Seventeen mutants of a nanobody against an acetyltransferase

The target is [Ribosomal protein bS18]-alanine N-acetyltransferase from Shewanella; the sequence shown may be one domain of it.

Target sequence: MIKPEPYIIRPLMEADLDAMAKIETSAHSHPWSLANLADCFGRLYHGIGLFVTQESMPETLVGFALVQQIVDEASLLDICISPERQGLGLGRQLMAQLIQDAISREAVVIMLEVRESNFGAIQLYQSLGFIEVSRRKNYYQTPIGNEDAILMDLALV

Starting nanobody, the first running best: QVQLQESGGGLVQAGGSLRLSCAASGRTSSLAAMGWFRQAPGKEREFVATVLLVINFTVYADFVKGRFTLSRDNAKNMVYLQMNSLKPEDTAVYYCGAGKNLYLFRSAESYDYWGQGTQVTVSS

Structure prediction before any mutation:
Amino acid sequence: MIKPEPYIIRPLMEADLDAMAKIETSAHSHPWSLANLADCFGRLYHGIGLFVTQESMPETLVGFALVQQIVDEASLLDICISPERQGLGLGRQLMAQLIQDAISREAVVIMLEVRESNFGAIQLYQSLGFIEVSRRKNYYQTPIGNEDAILMDLALV
Amino acid sequence: QVQLQESGGGLVQAGGSLRLSCAASGRTSSLAAMGWFRQAPGKEREFVATVLLVINFTVYADFVKGRFTLSRDNAKNMVYLQMNSLKPEDTAVYYCGAGKNLYLFRSAESYDYWGQGTQVTVSS
Repeated sequence: MIKPEPYIIRPLMEADLDAMAKIETSAHSHPWSLANLADCFGRLYHGIGLFVTQESMPETLVGFALVQQIVDEASLLDICISPERQGLGLGRQLMAQLIQDAISREAVVIMLEVRESNFGAIQLYQSLGFIEVSRRKNYYQTPIGNEDAILMDLALV
Repeated sequence: QVQLQESGGGLVQAGGSLRLSCAASGRTSSLAAMGWFRQAPGKEREFVATVLLVINFTVYADFVKGRFTLSRDNAKNMVYLQMNSLKPEDTAVYYCGAGKNLYLFRSAESYDYWGQGTQVTVSS
């Protein structure tokens, strides 16, 4: 492994939108549109970004997560890490922060949807206490066909 | 697989302070939460405070806000409860609990391991 880069996590700002779209496009086969990403800066949305701060250069966005919270129910709408930085535990760091933030906003549950083939993410979520609550057949489209979504909840209260 | 050992209880005057300690041993790498509950005579076990180890975040019950502080020593697998401004109503057996995930972390039923408890008595 190369030496660890220093990372910070901070709230996303609208100035981060273009960087978010680049990561979204590179990380997903059916990425959200720029307009969909832009909609997540409204009142009920809580976006966090993971940034590299090495050198005297401006920080570089390398991952993000988008949460919508309506009253006491939080939904993880999107989480992605730049492909060149996947496999380094950065998704877990984003999960840790979004859970802390949801608890601080008095959420009683955090909900998410995940592709059934994403075994690594599912294992991570289960280790945190997320439990499968249902499945939606053929929910995600892939280049080789459709796959199910697994709906998982972390009950906090 | 995980053993918890409490210490630091005792008798203290109202307004005084105590520091409880909980040492975890065994397969501690699987723990996601470690914290304190208390039980007064005739009452159910009540949530006091917990550190959510996997996300490094501490949560307190509303009644202890500002009086108790939970801290940890990661190298020693120790969790401490500093209790200040103690009241007679804080008299209870204090139990250290540890859980494997964050599911319902304010509920005693969600914790997998328990210590034997340590008595805290606050005299008026």

Residues are numbered sequentially along each chain, not by an antibody scheme. All structures and outcomes here are computed predictions; none comes from a binding assay.

True or false: the double mutation N56->D, N101->I strengthens binding to the target. Position 56 is in the binder's CDR2 and position 101 in its CDR3.

Result: False; binding is predicted to get weaker, and the running best stays as it is. In the starting design, N101 rests against the target's G129, while N56 only grazes the target's Q100. With both mutations in place, the model no longer settles on a trustworthy placement for either residue. The two arrive together, so the loss can't be assigned to one of them.

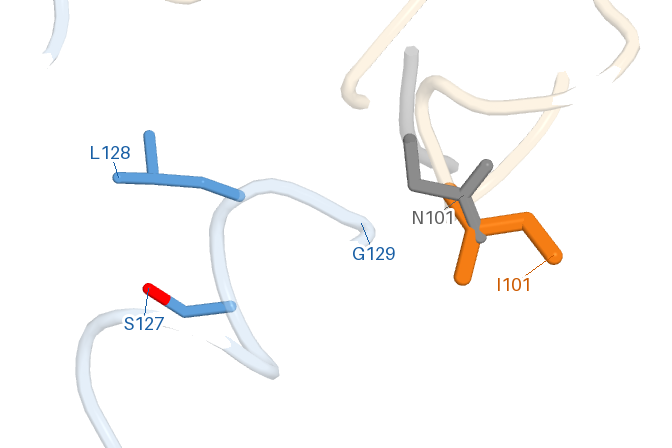
N101->I in close-up, with the old side chain in gray, the new one in orange and the target's S127, L128 and G129 in blue. These views use one predicted model apiece and draw its polar contacts as dashes; the text goes by what most predictions agree on, which may be fewer bonds.

Is the F105->A mutant predicted to be the better binder here? F105 is in the binder's CDR3.

Result: No, it is predicted to be worse, so F105 stays. The phenylalanine lies against I103, a nonpolar residue on a target helix. No reliable pose emerges for A105. A likely reason is size: alanine has no ring with which to cover I103.

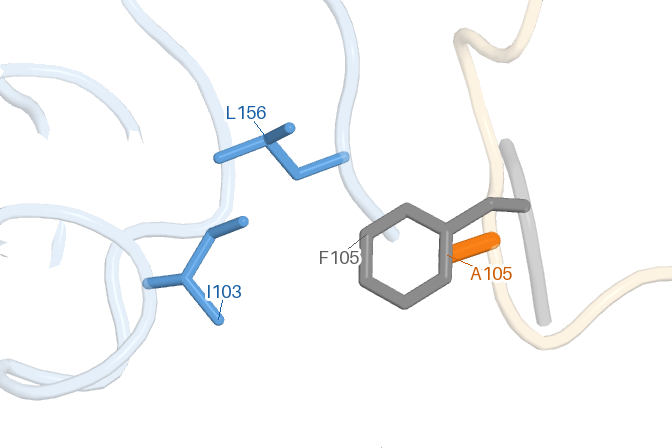
F105->A laid onto the earlier design's pose, with the target's I103 and L156.

Does L104->F favour binding or disfavour it? This CDR3 residue is the immediate neighbour of F105.

Result: It disfavours it, by prediction, and L104 is kept. L104 pairs backbone to backbone with the target's A155, and its side chain sits against A155 and V157. The model can't place F104 with confidence. Phenylalanine is just as greasy as leucine but bulkier, so a poor fit is the plausible explanation.

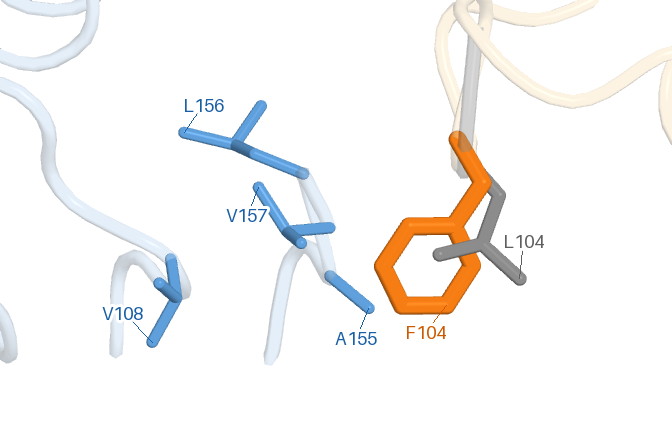
L104->F laid onto the earlier design's pose, with the target's V108, A155, L156 and V157.

Can I order the double mutant N56->D, Y103->R without worrying about losing binding? One mutation is in CDR2, the other in CDR3.

Result: Yes, binding should improve, and by a large predicted margin. Both mutations are carried forward in the new running best. Y103 lies against the target's I131 and A155. R103 keeps those neighbours, adds G129, hydrogen-bonds through its side chain to the backbone of G129 and D153, and forms a salt bridge with D153. D56 merely brushes Q100, as N56 did. The contacts point to arginine's positive charge meeting the acidic D153, although this mutant doesn't isolate the share due to D56.

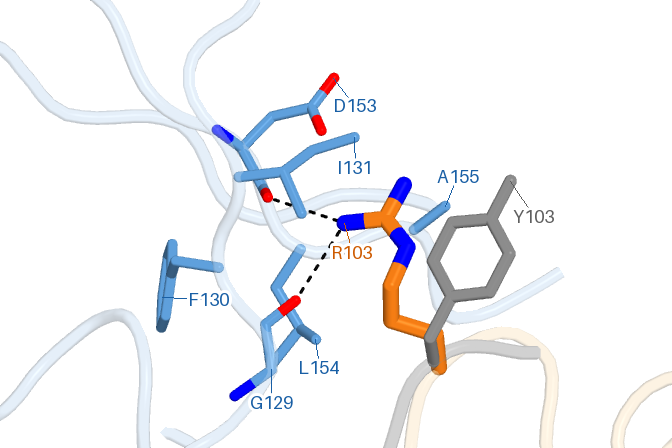
Y103->R, with the target's G129, F130, I131, D153, L154 and A155.

True or false: I55->V strengthens binding to the target. I55 is in CDR2.

Result: False; binding is predicted to get much weaker, and I55 stays. I55 sits against A96 and I99 on a target helix, and its backbone hydrogen-bonds to Q100. V55 still touches A96 and now Q100, but loses both I99 and that hydrogen bond. A new backbone pairing between the binder's L102 and the target's L128 doesn't make up for it. Valine is smaller than isoleucine, which may be why it covers the helix less well.

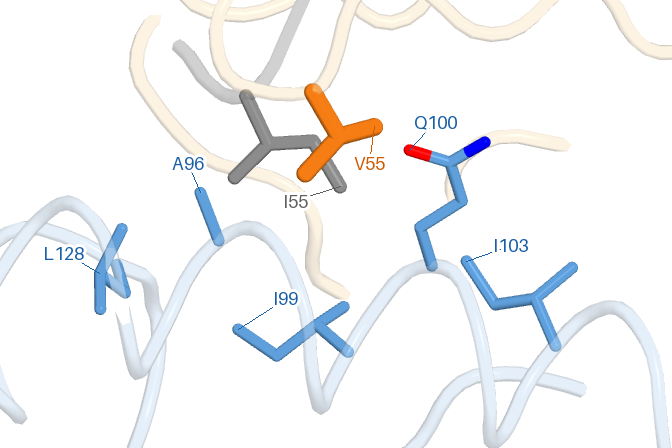
I55->V, with the target's A96, I99, Q100, I103 and L128.

Is the R103->V, R106->W double mutant predicted to be the better binder here? Both positions are in CDR3.

Result: No, it is predicted to be far worse, and both arginines remain. R103 holds the salt bridge with D153 and the hydrogen bonds to the backbone of G129 and D153. R106 reaches the backbone of L156 with a side-chain hydrogen bond. Neither replacement gets a dependable pose. Valine can't form a salt bridge and tryptophan carries no charge, but the pair doesn't show which loss matters more.

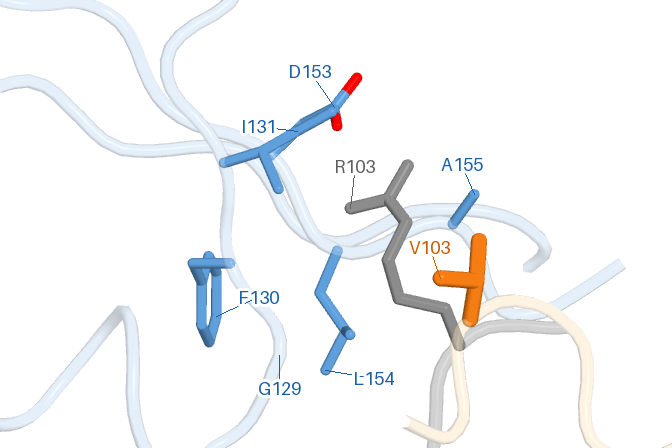
R103->V laid onto the earlier design's pose, with the target's G129, F130, I131, D153, L154 and A155.

Does V59->L favour binding or disfavour it? V59 is a CDR2 residue.

Result: It disfavours it, strongly, according to the prediction, so V59 is retained. The change looks small: V59 only just reaches the target's I103, and leucine is also nonpolar. Yet L59 has no position the model trusts. Leucine's extra size may be awkward here, but the contacts alone don't explain so large a drop.

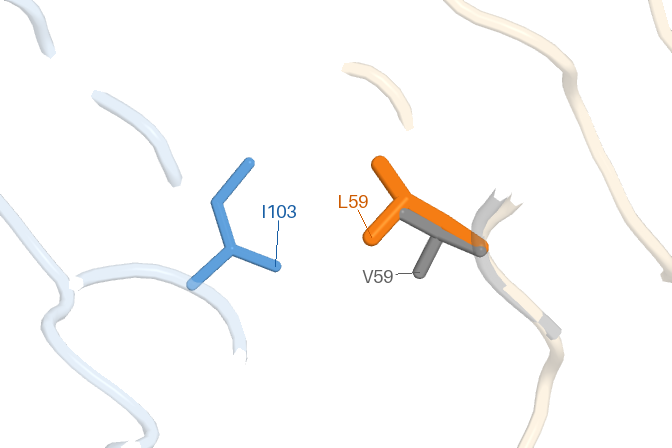
V59->L laid onto the earlier design's pose, with the target's I103.

Can I order F105->Y without worrying about losing binding? The mutation adds a hydroxyl group to the ring.

Result: Yes, binding should improve, the model predicts, and Y105 joins the running best. F105 lies against I103 alone; Y105 keeps that contact and also rests against L156 in a neighbouring target loop. The aromatic ring is preserved, so the benefit plausibly comes from covering a little more of the target's surface.

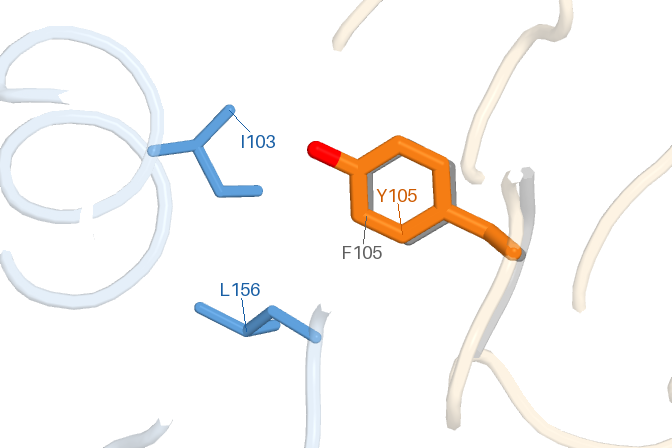
F105->Y, with the target's I103 and L156.

True or false: the double mutation V59->D, R103->Q strengthens binding to the target.

Result: False; binding is predicted to get far weaker, and neither mutation is kept. Q103 is still well connected: its side chain hydrogen-bonds to the backbone of G129, D153 and A155, and it sits against I131 and L154. What it lacks is the salt bridge with D153, because glutamine is uncharged. D59, like V59, makes only slight contact with the target's I103. The missing charge is a reasonable suspect, but D59 puts an acid near a nonpolar residue and may share the blame.

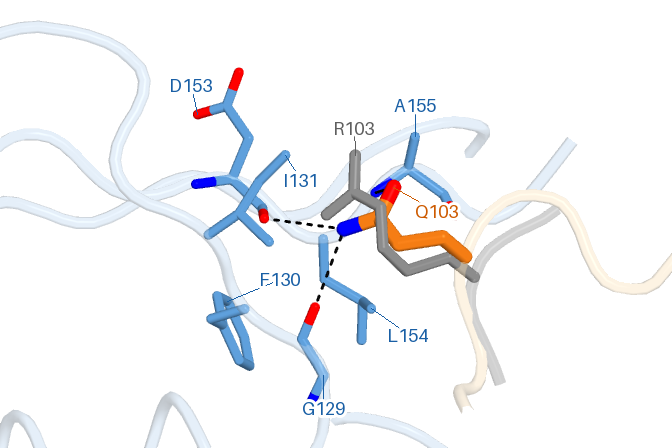
R103->Q, with the target's G129, F130, I131, D153, L154 and A155.

Is the L104->E mutant predicted to be the better binder here?

Result: No, it is predicted to be far worse, and L104 stays in place. The contacts barely hint at this. E104 keeps the backbone pairing with A155 and still lies against A155 and V157, just as leucine does. The probable problem is the kind of contact: a negative charge is pressed against nonpolar side chains, which offer it nothing in return.

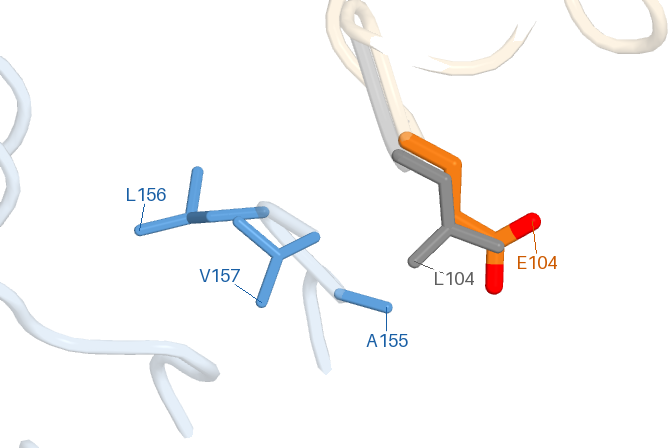
L104->E, with the target's A155, L156 and V157.

Does S107->R favour binding or disfavour it? S107 is in CDR3, just after R106.

Result: Neither, it seems; predicted binding is about the same, and the running best keeps S107. Neither the serine nor the arginine holds a steady contact with the target. A charge that finds no partner there would be expected to add little, which fits the flat outcome.

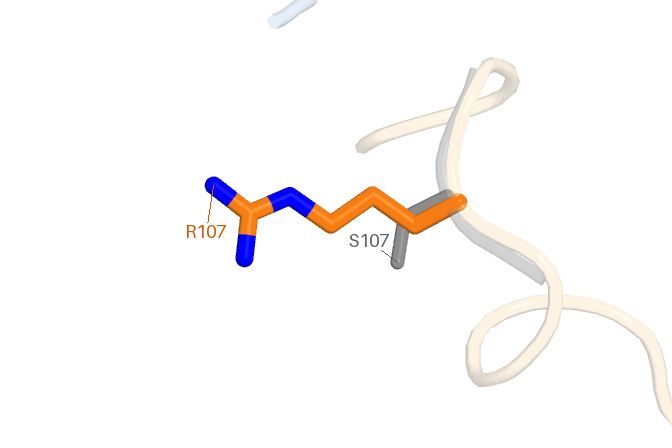
S107->R, where no target residue is close enough to be drawn.

Can I order L104->G without worrying about losing binding? This mutation removes the whole side chain.

Result: Yes, binding should hold roughly steady in the model's view, though without a gain, so L104 stays in the running best. G104 gives up the side-chain contact with A155 and V157 but keeps the backbone pairing with A155. Elsewhere, the binder's N101 comes to rest against G129, which may offset part of the loss. The leucine side chain therefore seems to matter less than its contacts suggest.

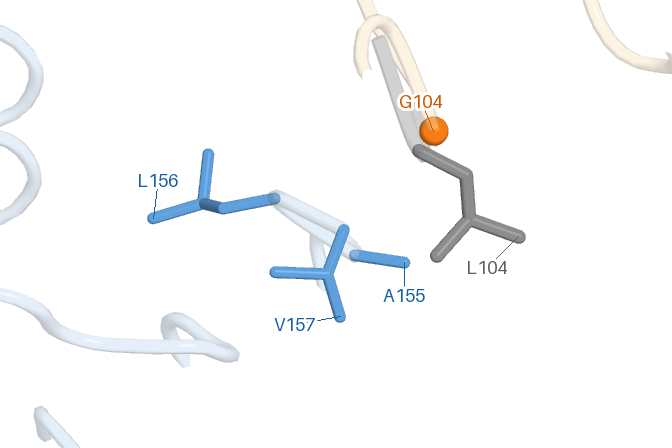
L104->G, with the target's A155, L156 and V157.

True or false: the double mutation I55->A, R103->I strengthens binding to the target.

Result: False; binding is predicted to be far weaker, and both original residues remain. I55 covers A96 and I99 and hydrogen-bonds to Q100 through its backbone, while R103 holds D153 and G129. Neither new residue is placed with any confidence. Alanine is smaller than isoleucine, and isoleucine has no charge to offer D153, so either mutation could be costly; the pair doesn't separate them.

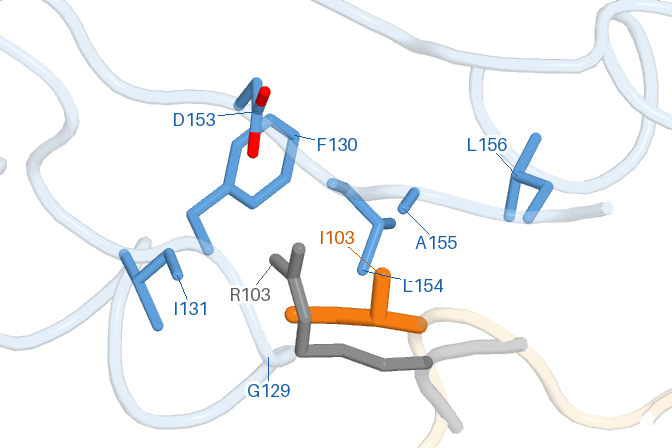
R103->I laid onto the earlier design's pose, with the target's G129, F130, I131, D153, L154, A155 and L156.

Is the V54->I mutant predicted to be the better binder here? V54 is in CDR2, next to I55.

Result: No, it is predicted to be comparable, and V54 stays. V54 only skims the target's R92, whereas I54 settles against L128. That is a sensible pairing of two nonpolar side chains, presumably helped by isoleucine's extra size, but it brings no predicted advantage overall.

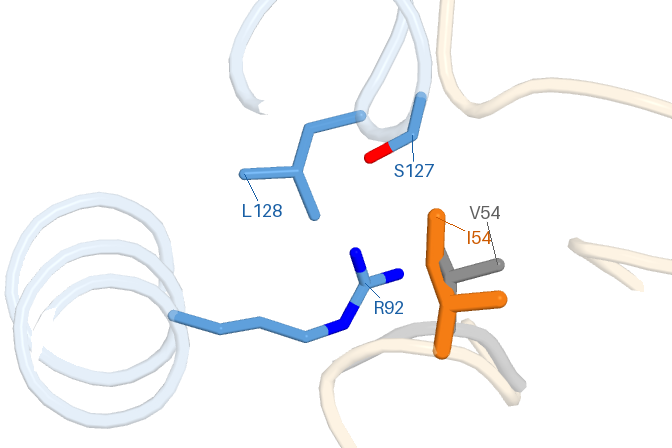
V54->I, with the target's R92, S127 and L128.

Does the double mutation L104->Y, Y105->G favour binding or disfavour it?

Result: It disfavours it, heavily, by prediction, so L104 and Y105 are kept. Y105 lies against I103 and L156, and L104 against A155 and V157. In the mutant, neither residue has a pose to rely on. Glycine leaves no ring to cover I103 and L156, and tyrosine is bulkier than leucine. Both changes are plausible culprits, and this mutant can't tell them apart.

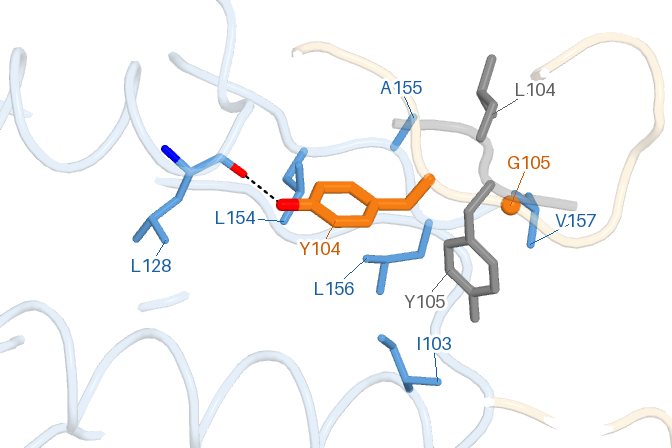
L104->Y and Y105->G, with the target's I103, L128, L154, A155, L156 and V157.

Can I order R103->K without worrying about losing binding? Lysine keeps the positive charge.

Result: No, binding likely drops, and the predicted loss is large; R103 remains. Arginine combines the salt bridge to D153 with side-chain hydrogen bonds to the backbone of G129 and D153. The model finds no secure placement for K103. Charge alone is apparently not enough: lysine's single amine offers fewer hydrogen bonds than arginine's larger end group.

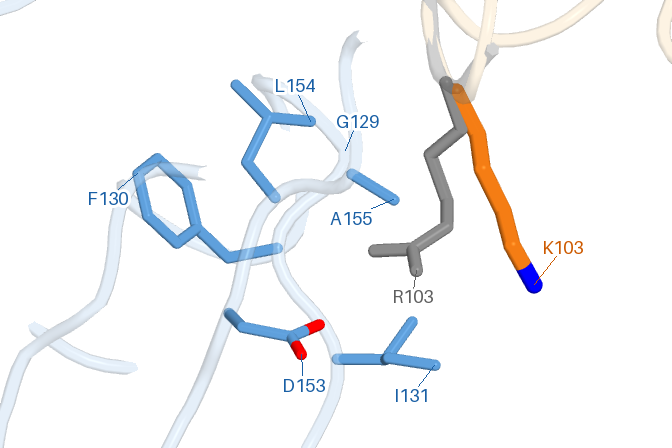
R103->K laid onto the earlier design's pose, with the target's G129, F130, I131, D153, L154 and A155.

True or false: L102->I strengthens binding to the target. L102 is in CDR3, beside R103.

Result: True, binding is predicted to improve, and I102 enters the running best. Both leucine and isoleucine lie against the target's L154, so the direct contact is unchanged in kind. The visible difference is elsewhere: the binder's V54 now rests against L128. The two side chains are equally greasy and differ only in shape, and the contacts don't fully explain the gain.

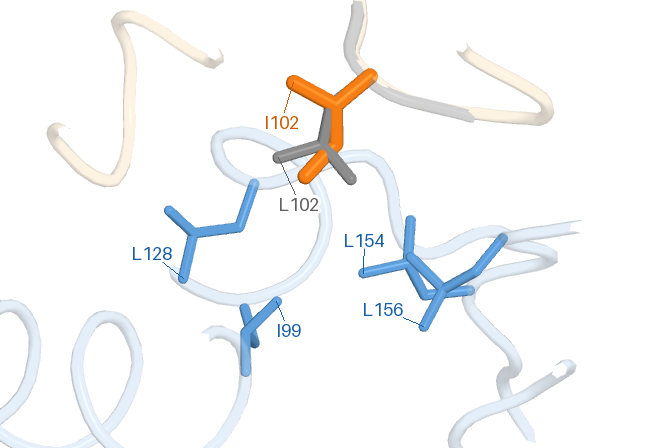
L102->I, with the target's I99, L128, L154 and L156.

The last running best is the overall best, predicted to bind far better than the start. It carries N56->D, L102->I, Y103->R and F105->Y.

Final design: QVQLQESGGGLVQAGGSLRLSCAASGRTSSLAAMGWFRQAPGKEREFVATVLLVIDFTVYADFVKGRFTLSRDNAKNMVYLQMNSLKPEDTAVYYCGAGKNIRLYRSAESYDYWGQGTQVTVSS

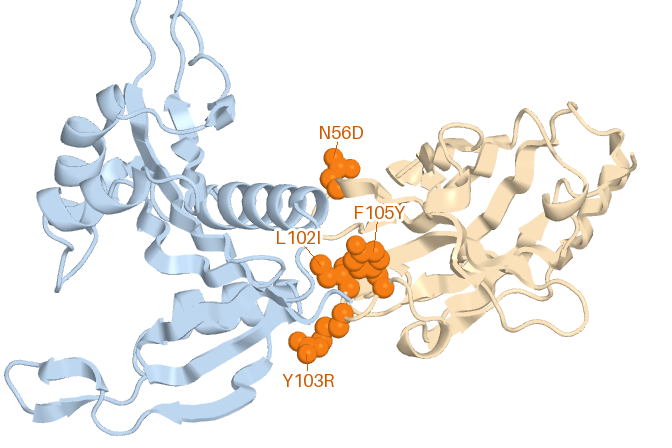
The whole final complex, with the target in pale blue, the binder in pale orange and the side chains that differ from the start as orange spheres.

What does this target want from a binder? The predictions favor arginine at 103 above all, where it can pair with the acidic D153 and hydrogen-bond to the backbone of G129 and D153. Lysine on its own fails there; glutamine, valine and isoleucine also fail, though each comes with a second mutation.

Around that charge, the predictions favor nonpolar and aromatic cover. Position 105 wants a ring against I103 and L156, tyrosine rather than phenylalanine, and not alanine. Position 55 wants isoleucine against A96 and I99; even valine is too little. Isoleucine is preferred at 102, against L154. F57, against Q100 and I103, is part of the final interface but is never tested.

Position 104 pairs with A155 through its backbone. Leucine or glycine serves there, while phenylalanine and glutamate are best avoided. V59 is best left alone, since even leucine is predicted to be costly. Positions 54 and 107 tolerate the single changes tried. The separate effects of mutations at 56, 101 and 106 remain unresolved, because each is seen only alongside another.